Minibinder variants against a Pseudomonas DUF7079 domain-containing protein

The target is a DUF7079 domain-containing protein from Pseudomonas.

Target sequence: MKRELSPAELYELRATLSWIFVHTGVDFPYIASKVEGYDPEQIKDILYAEVAVICAGNLECVLPPNWTGFDPDALNQDIEQMLLAIQNSWIRRQLHKMHAAWLRYSYREVWDDITAHCEGWR

Starting binder sequence: SRFLRLFRRMMASLRRRLRALGKEKVTEEEYEKLVEEVIEELGDLSDEEKSFIRIAARNQSEVYMFLRN

Co-folded model of the target and the binder:
Amino acid sequence: MKRELSPAELYELRATLSWIFVHTGVDFPYIASKVEGYDPEQIKDILYAEVAVICAGNLECVLPPNWTGFDPDALNQDIEQMLLAIQNSWIRRQLHKMHAAWLRYSYREVWDDITAHCEGWR
Amino acid sequence: SRFLRLFRRMMASLRRRLRALGKEKVTEEEYEKLVEEVIEELGDLSDEEKSFIRIAARNQSEVYMFLRN
Repeated sequence: MKRELSPAELYELRATLSWIFVHTGVDFPYIASKVEGYDPEQIKDILYAEVAVICAGNLECVLPPNWTGFDPDALNQDIEQMLLAIQNSWIRRQLHKMHAAWLRYSYREVWDDITAHCEGWR
Repeated sequence: SRFLRLFRRMMASLRRRLRALGKEKVTEEEYEKLVEEVIEELGDLSDEEKSFIRIAARNQSEVYMFLRN
């Protein structure tokens, strides 16, 4: 059912999901096509506990907006650095959990829009 | 829980204040001023709750990269 994602798969999924947080319109059918083959709970965790944690500030800061996309290498490095930090600190780990829960609530419509285009998840 | 609700209130206020500033990057001094404004806005906070907000907001600055470089 669930399988461990390769580093290359994880890199690409993080990059794909980061487009949700760019100030251009979001191509939800395209995003759905790239994630539909994976376990929805794994994608949801990557979206809210990793990508949104790093990228949601772009939508929350009005100027200058990011219109060109997130650098996938920089994004992946930032996520890995964050994951190391929470591994090494109980307090950072608890705050990360609260942050991810806030993002699941605050950006819940994003998940609804993705799943609306994922026929294999119904 | 009480602290998850406090975190949500903090994030809502902080998001609004950062958007009003309209800056991609914020100095550490500017951010600390915003955090104190959040504490004042929420009002009637215990010392424990104020300490939580200051710690959580500092963690958020490291995550959001507002203060990086």

Every judgment of binding here rests on predicted interfaces, so structures and outcomes alike are computed, not measured.

Round 1 applies I55N/N59D/M65Y to the binder's third helix, and predicted affinity decreases. Beforehand, N59 rests against target L95, I55 grazes it, and M65 has no consistent partner. The variant cannot be placed reliably. Extra polarity and charge beside a leucine may be unfavorable, but no single mutation can be blamed.

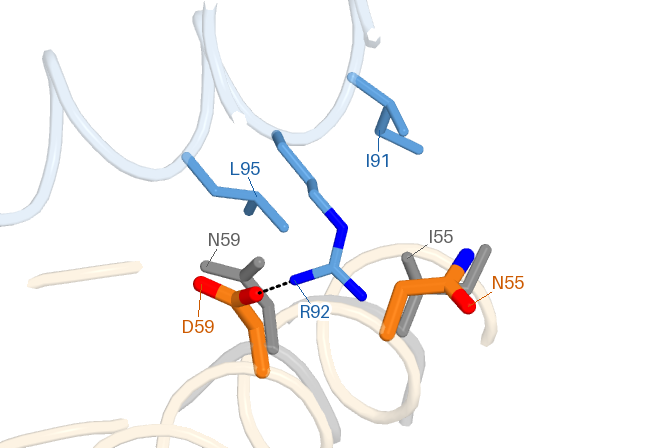
N59D and I55N near target I91, R92 and L95, with old side chains gray, new ones orange and target residues blue. Throughout, dashed lines are the polar contacts of just the one model drawn; only those that persist from model to model count as bonds in the text.

Round 2, L4I/A12L/Q60G, is predicted to weaken binding relative to the start. In the binder's first helix, L4 originally meets target M98 and A12 skims W102, while Q60 in the third helix hydrogen-bonds to target H99. Glycine removes that side chain and may loosen the helix, though the variant's pose is too uncertain to tell.

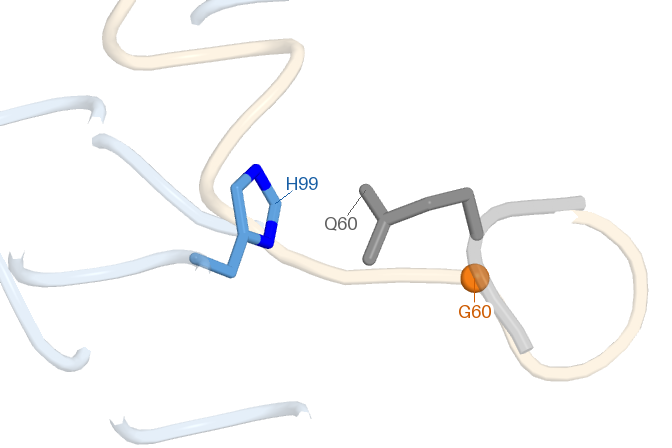
Q60G beside target H99, with the variant overlaid on the earlier pose.

Round 3 makes R8F in the first helix, and predicted affinity increases greatly. Arginine contacts target W102, whereas phenylalanine also reaches A101 and Y105. An uncharged ring probably suits this aromatic patch better. Elsewhere, binder A12 settles against W102 and binder Y64 loses contact with target H99. The R8F variant becomes the incumbent.

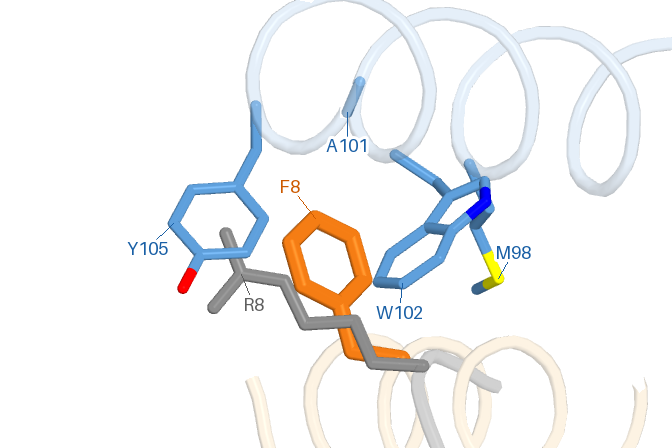
R8F among target M98, A101, W102 and Y105.

In round 4, F7L/F66Y/R68P is predicted to destabilize the complex severely. The incumbent's F7 lies against target M98 and H99, F66 brushes D78, and R68 touches L63 and hydrogen-bonds to the backbone of target I54. No dependable pose emerges. Losing the ring at 7 and putting proline in a helix are both plausible causes.

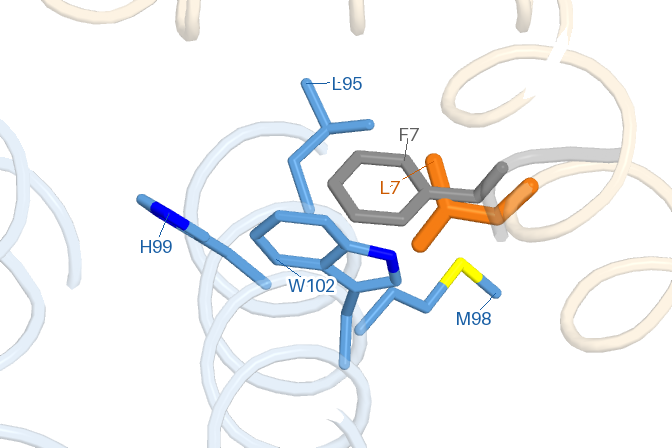
F7L with target L95, M98, H99 and W102.

With L4A/K23V/F52L in round 5, predicted affinity decreases sharply. Binder L4 and F52 both cover target M98, and F52 also covers L95. Alanine hardly reaches M98 and L52 has no stable contact, while loop position 23 stays marginal to target C61. Binder F8 also loses target Y105. Reduced hydrophobic coverage likely outweighs new contacts from binder F3 and Y64.

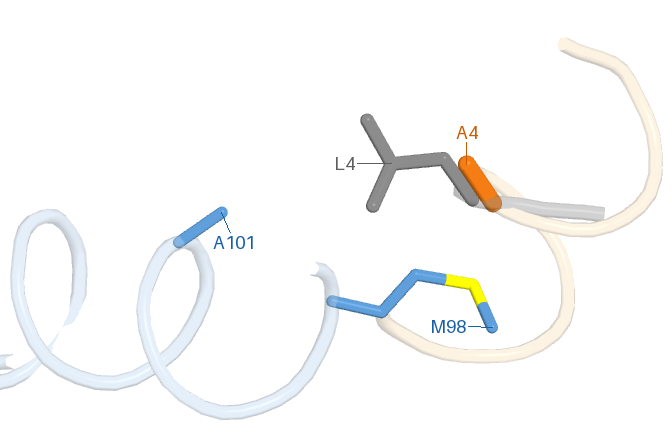
L4A near target M98 and A101.

Round 6, R15S, leaves predicted affinity essentially unchanged. This first-helix arginine forms a salt bridge with target E60, hydrogen-bonds to S106 and leans on W102, whereas serine merely grazes E60. Those interactions apparently add little net benefit, perhaps because water competes for the polar groups. The incumbent keeps R15.

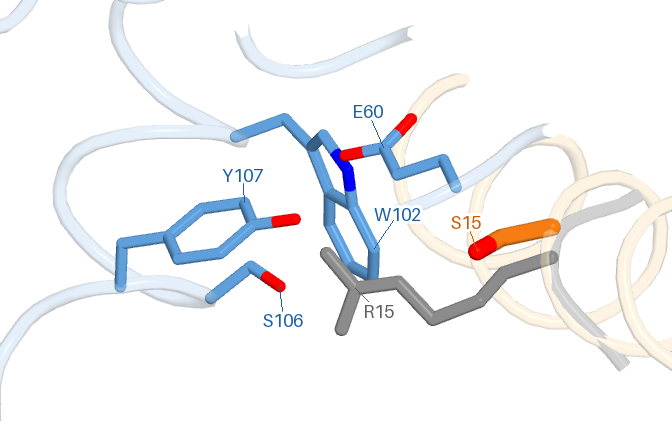
R15S with target E60, W102, S106 and Y107.

Round 7 tries F8V, which is predicted to weaken binding greatly. Valine keeps target W102 but loses A101 and Y105, and the hydrogen bonds from binder R15 to S106 and binder Q60 to H99 disappear. Hydrophobicity alone seems insufficient here: the ring's reach probably matters, and valine is also less comfortable in a helix.

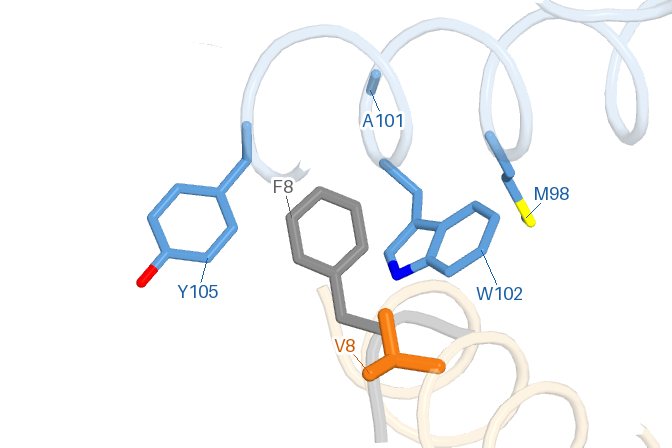
F8V among target M98, A101, W102 and Y105.

Round 8 combines K23F/V63W/Y64L, with a large decrease in predicted affinity. In the incumbent, K23 and V63 only skim target C61 and V53, respectively, while Y64 contacts G57 and V62 and hydrogen-bonds to E60. Tryptophan may be too bulky at 63, but without a trustworthy pose the cause stays open.

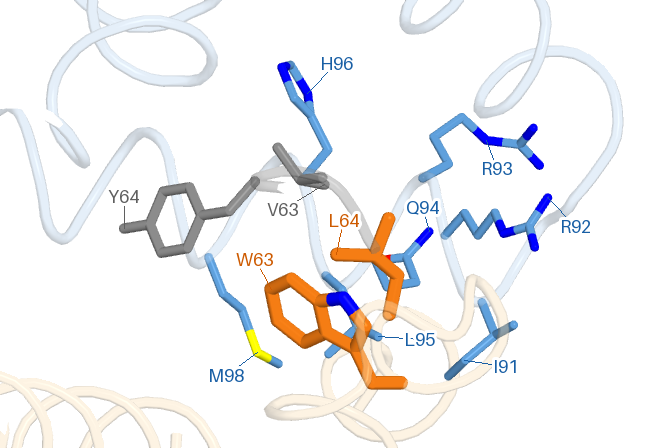
Y64L and V63W overlaid on the earlier pose, with target residues including R92, L95, H96 and M98.

In round 9, F7R alone is predicted to destabilize the complex heavily. The binder gives up a ring lying against target M98 and H99 and can no longer be positioned with confidence. A flexible, charged side chain is probably a poor substitute against the nonpolar methionine and flat histidine.

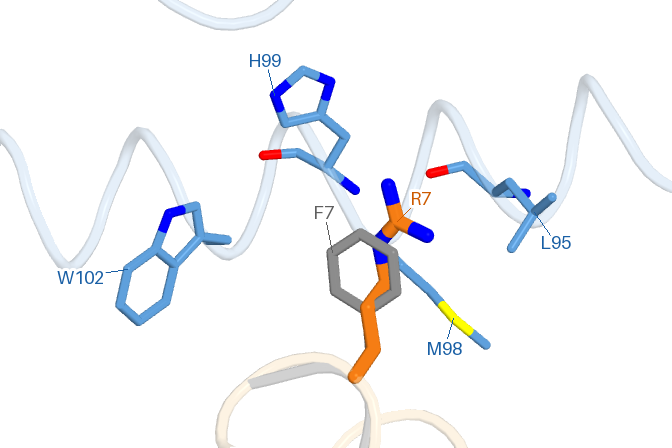
F7R overlaid on the earlier pose, near target L95, M98, H99 and W102.

Round 10 introduces Q60P, and predicted affinity decreases steeply. Glutamine both touches and hydrogen-bonds to target H99, while the proline variant has no reliable placement. Proline lacks the backbone NH that a helix needs, so distortion of the third helix is a likely explanation.

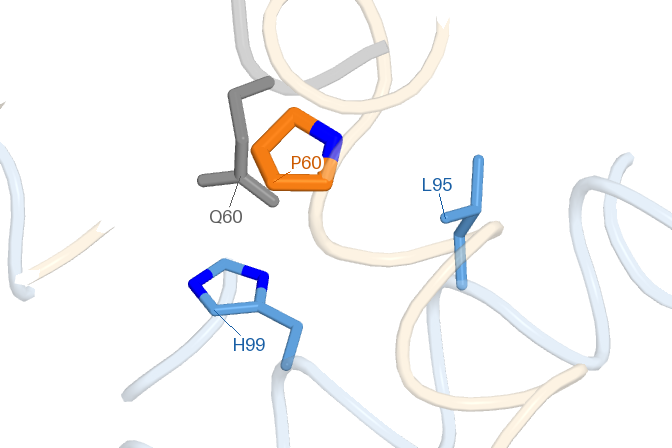
Q60P overlaid on the earlier pose, beside target L95 and H99.

Round 11, F8V/R15F/E24Y, leaves predicted binding about level with the incumbent. The pose shifts, and V8 again holds only target W102. F15 trades arginine's polar bonds for packing against target E60, V62 and W102, and loop residue Y24 spreads across target V62 through P65, where glutamate meets only P65. Since F8V alone is costly, the other two mutations appear to compensate together. None is carried forward.

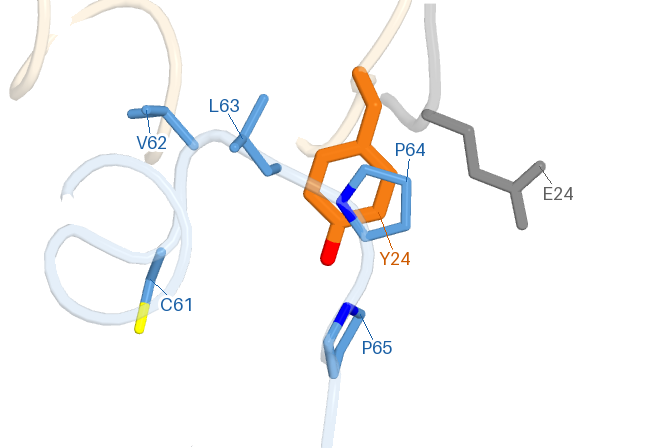
E24Y along target C61 through P65, with the old binder overlaid on the new pose.

Y64S, in round 12, makes no appreciable difference to predicted affinity. Tyrosine sits against target G57 and V62 and hydrogen-bonds to E60, while serine only brushes G57, C61 and L63. The contacts do not explain this tolerance. The incumbent retains Y64.

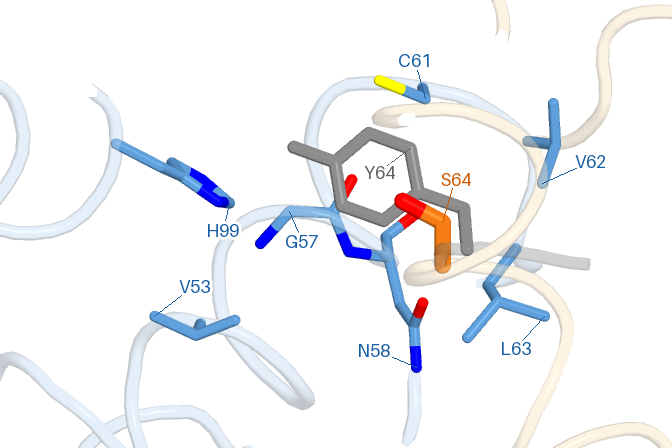
Y64S with target residues including G57, C61, V62 and L63.

Round 13 brings L18I/K25S/Q60V, which is predicted to strengthen binding. First-helix residue 18 moves from target V62 to C61. In the binder loop, S25 nestles against target L63 and P64, where lysine only grazes V62, and binder V26 gains a backbone-to-backbone hydrogen bond with C61. V60 keeps contact with target H99 without glutamine's hydrogen bond. Binder V63 and Y64 pick up target I54 and V53, respectively, although binder E62 loses its salt bridge to R92. A closer fit between the loops may explain the gain, but no mutation is isolated. All three join R8F in the new incumbent.

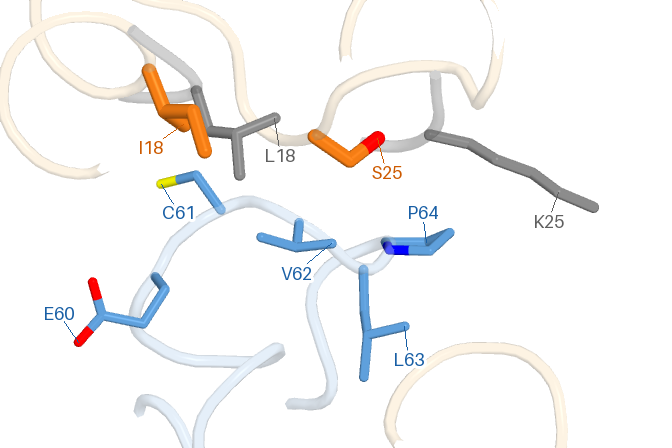
L18I and K25S beside target E60 through P64.

In round 14, F7R/N59Q/M65L produces a large decrease in predicted affinity. The incumbent's F7 now contacts target M98, H99 and W102, with N59 on target L95 and M65 on L63. The variant's placement is unresolved. Given round 9, F7R could account for the loss by itself.

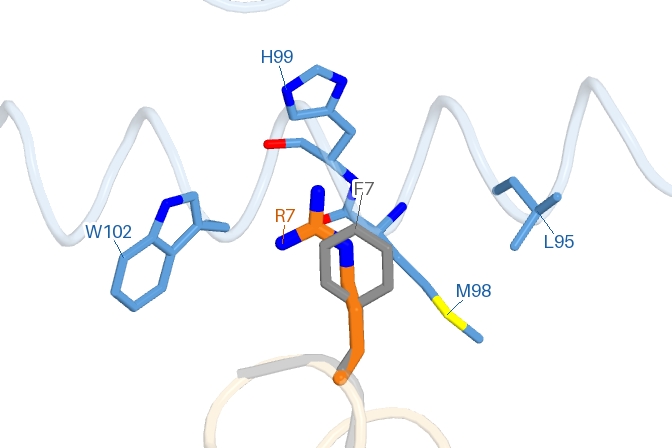
F7R superimposed on the earlier pose, with target L95, M98, H99 and W102.

Round 15, R15E/E24K/L67F, is predicted to destabilize the complex. E15 hydrogen-bonds to target W102 but puts a negative charge beside E60, arginine's former partner. K24 preserves contact with target P65, while F67 loses leucine's hold on target I54 and D78. The backbone bond from binder V26 also goes. Charge repulsion and poorer packing may both contribute, despite a new salt bridge from binder R19 to E60.

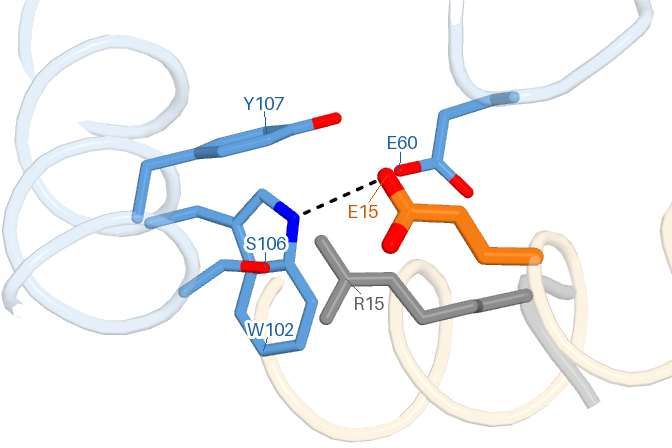
R15E with target E60, W102, S106 and Y107.

Round 16 tests F7Y/V26K/L67V, and predicted affinity decreases. Y7 keeps target M98 and H99 and adds a hydrogen bond to the histidine, but loses W102. K26 lacks the backbone bond to target C61, and V67 leaves target I54 and D78, scarcely reaching L63. Any of these losses could matter.

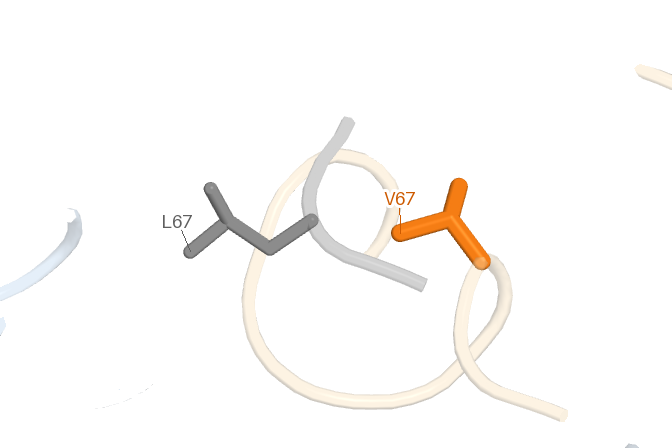
L67V with the old binder overlaid on the new pose and no target residue near enough to draw.

In round 17, F7R/F8R/E24R is predicted to weaken binding drastically. Arginines replace both rings covering target M98, H99, A101, W102 and Y105, along with the glutamate against P65, and no credible pose results. This agrees with the single-mutation comparisons, which favor phenylalanine over arginine at both 7 and 8.

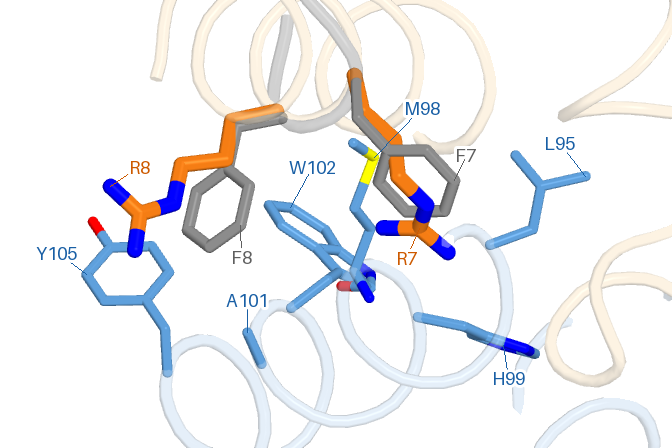
F7R and F8R overlaid on the earlier pose, with target residues including M98, H99, W102 and Y105.

The best design overall is the round 13 incumbent, R8F/L18I/K25S/Q60V, which has a confidently modelled interface and much higher predicted affinity than the start.

Final binder sequence: SRFLRLFFRMMASLRRRIRALGKESVTEEEYEKLVEEVIEELGDLSDEEKSFIRIAARNVSEVYMFLRN

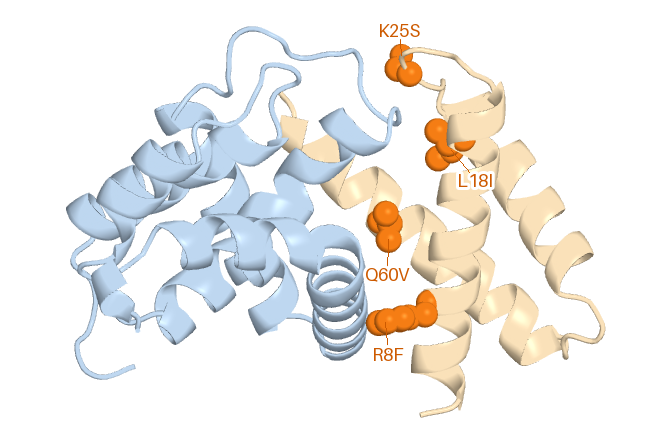
The whole final complex, with the target pale blue, the binder pale orange and side chains that differ from the start as orange spheres.

The predictions favor a binder that covers the target helix from L95 to Y105 with large nonpolar side chains. Phenylalanines at binder positions 7 and 8 have the clearest support, while the case for L4 and F52 around target M98 comes from combined mutations. Grouped changes also favor I18, S25 and V26 along the target's C61 to P64 loop, valine at 60 against target H99, and leucine at 67 against target I54 and D78.

Side-chain polar bonds appear less important, since binder R15 and Y64 each accept serine with little predicted change. The predictions argue against arginine at 7 or 8, valine at 8 without compensating contacts, and proline at 60. More tentatively, they disfavor shrinking the side chains around target M98 and placing a negative charge next to target E60.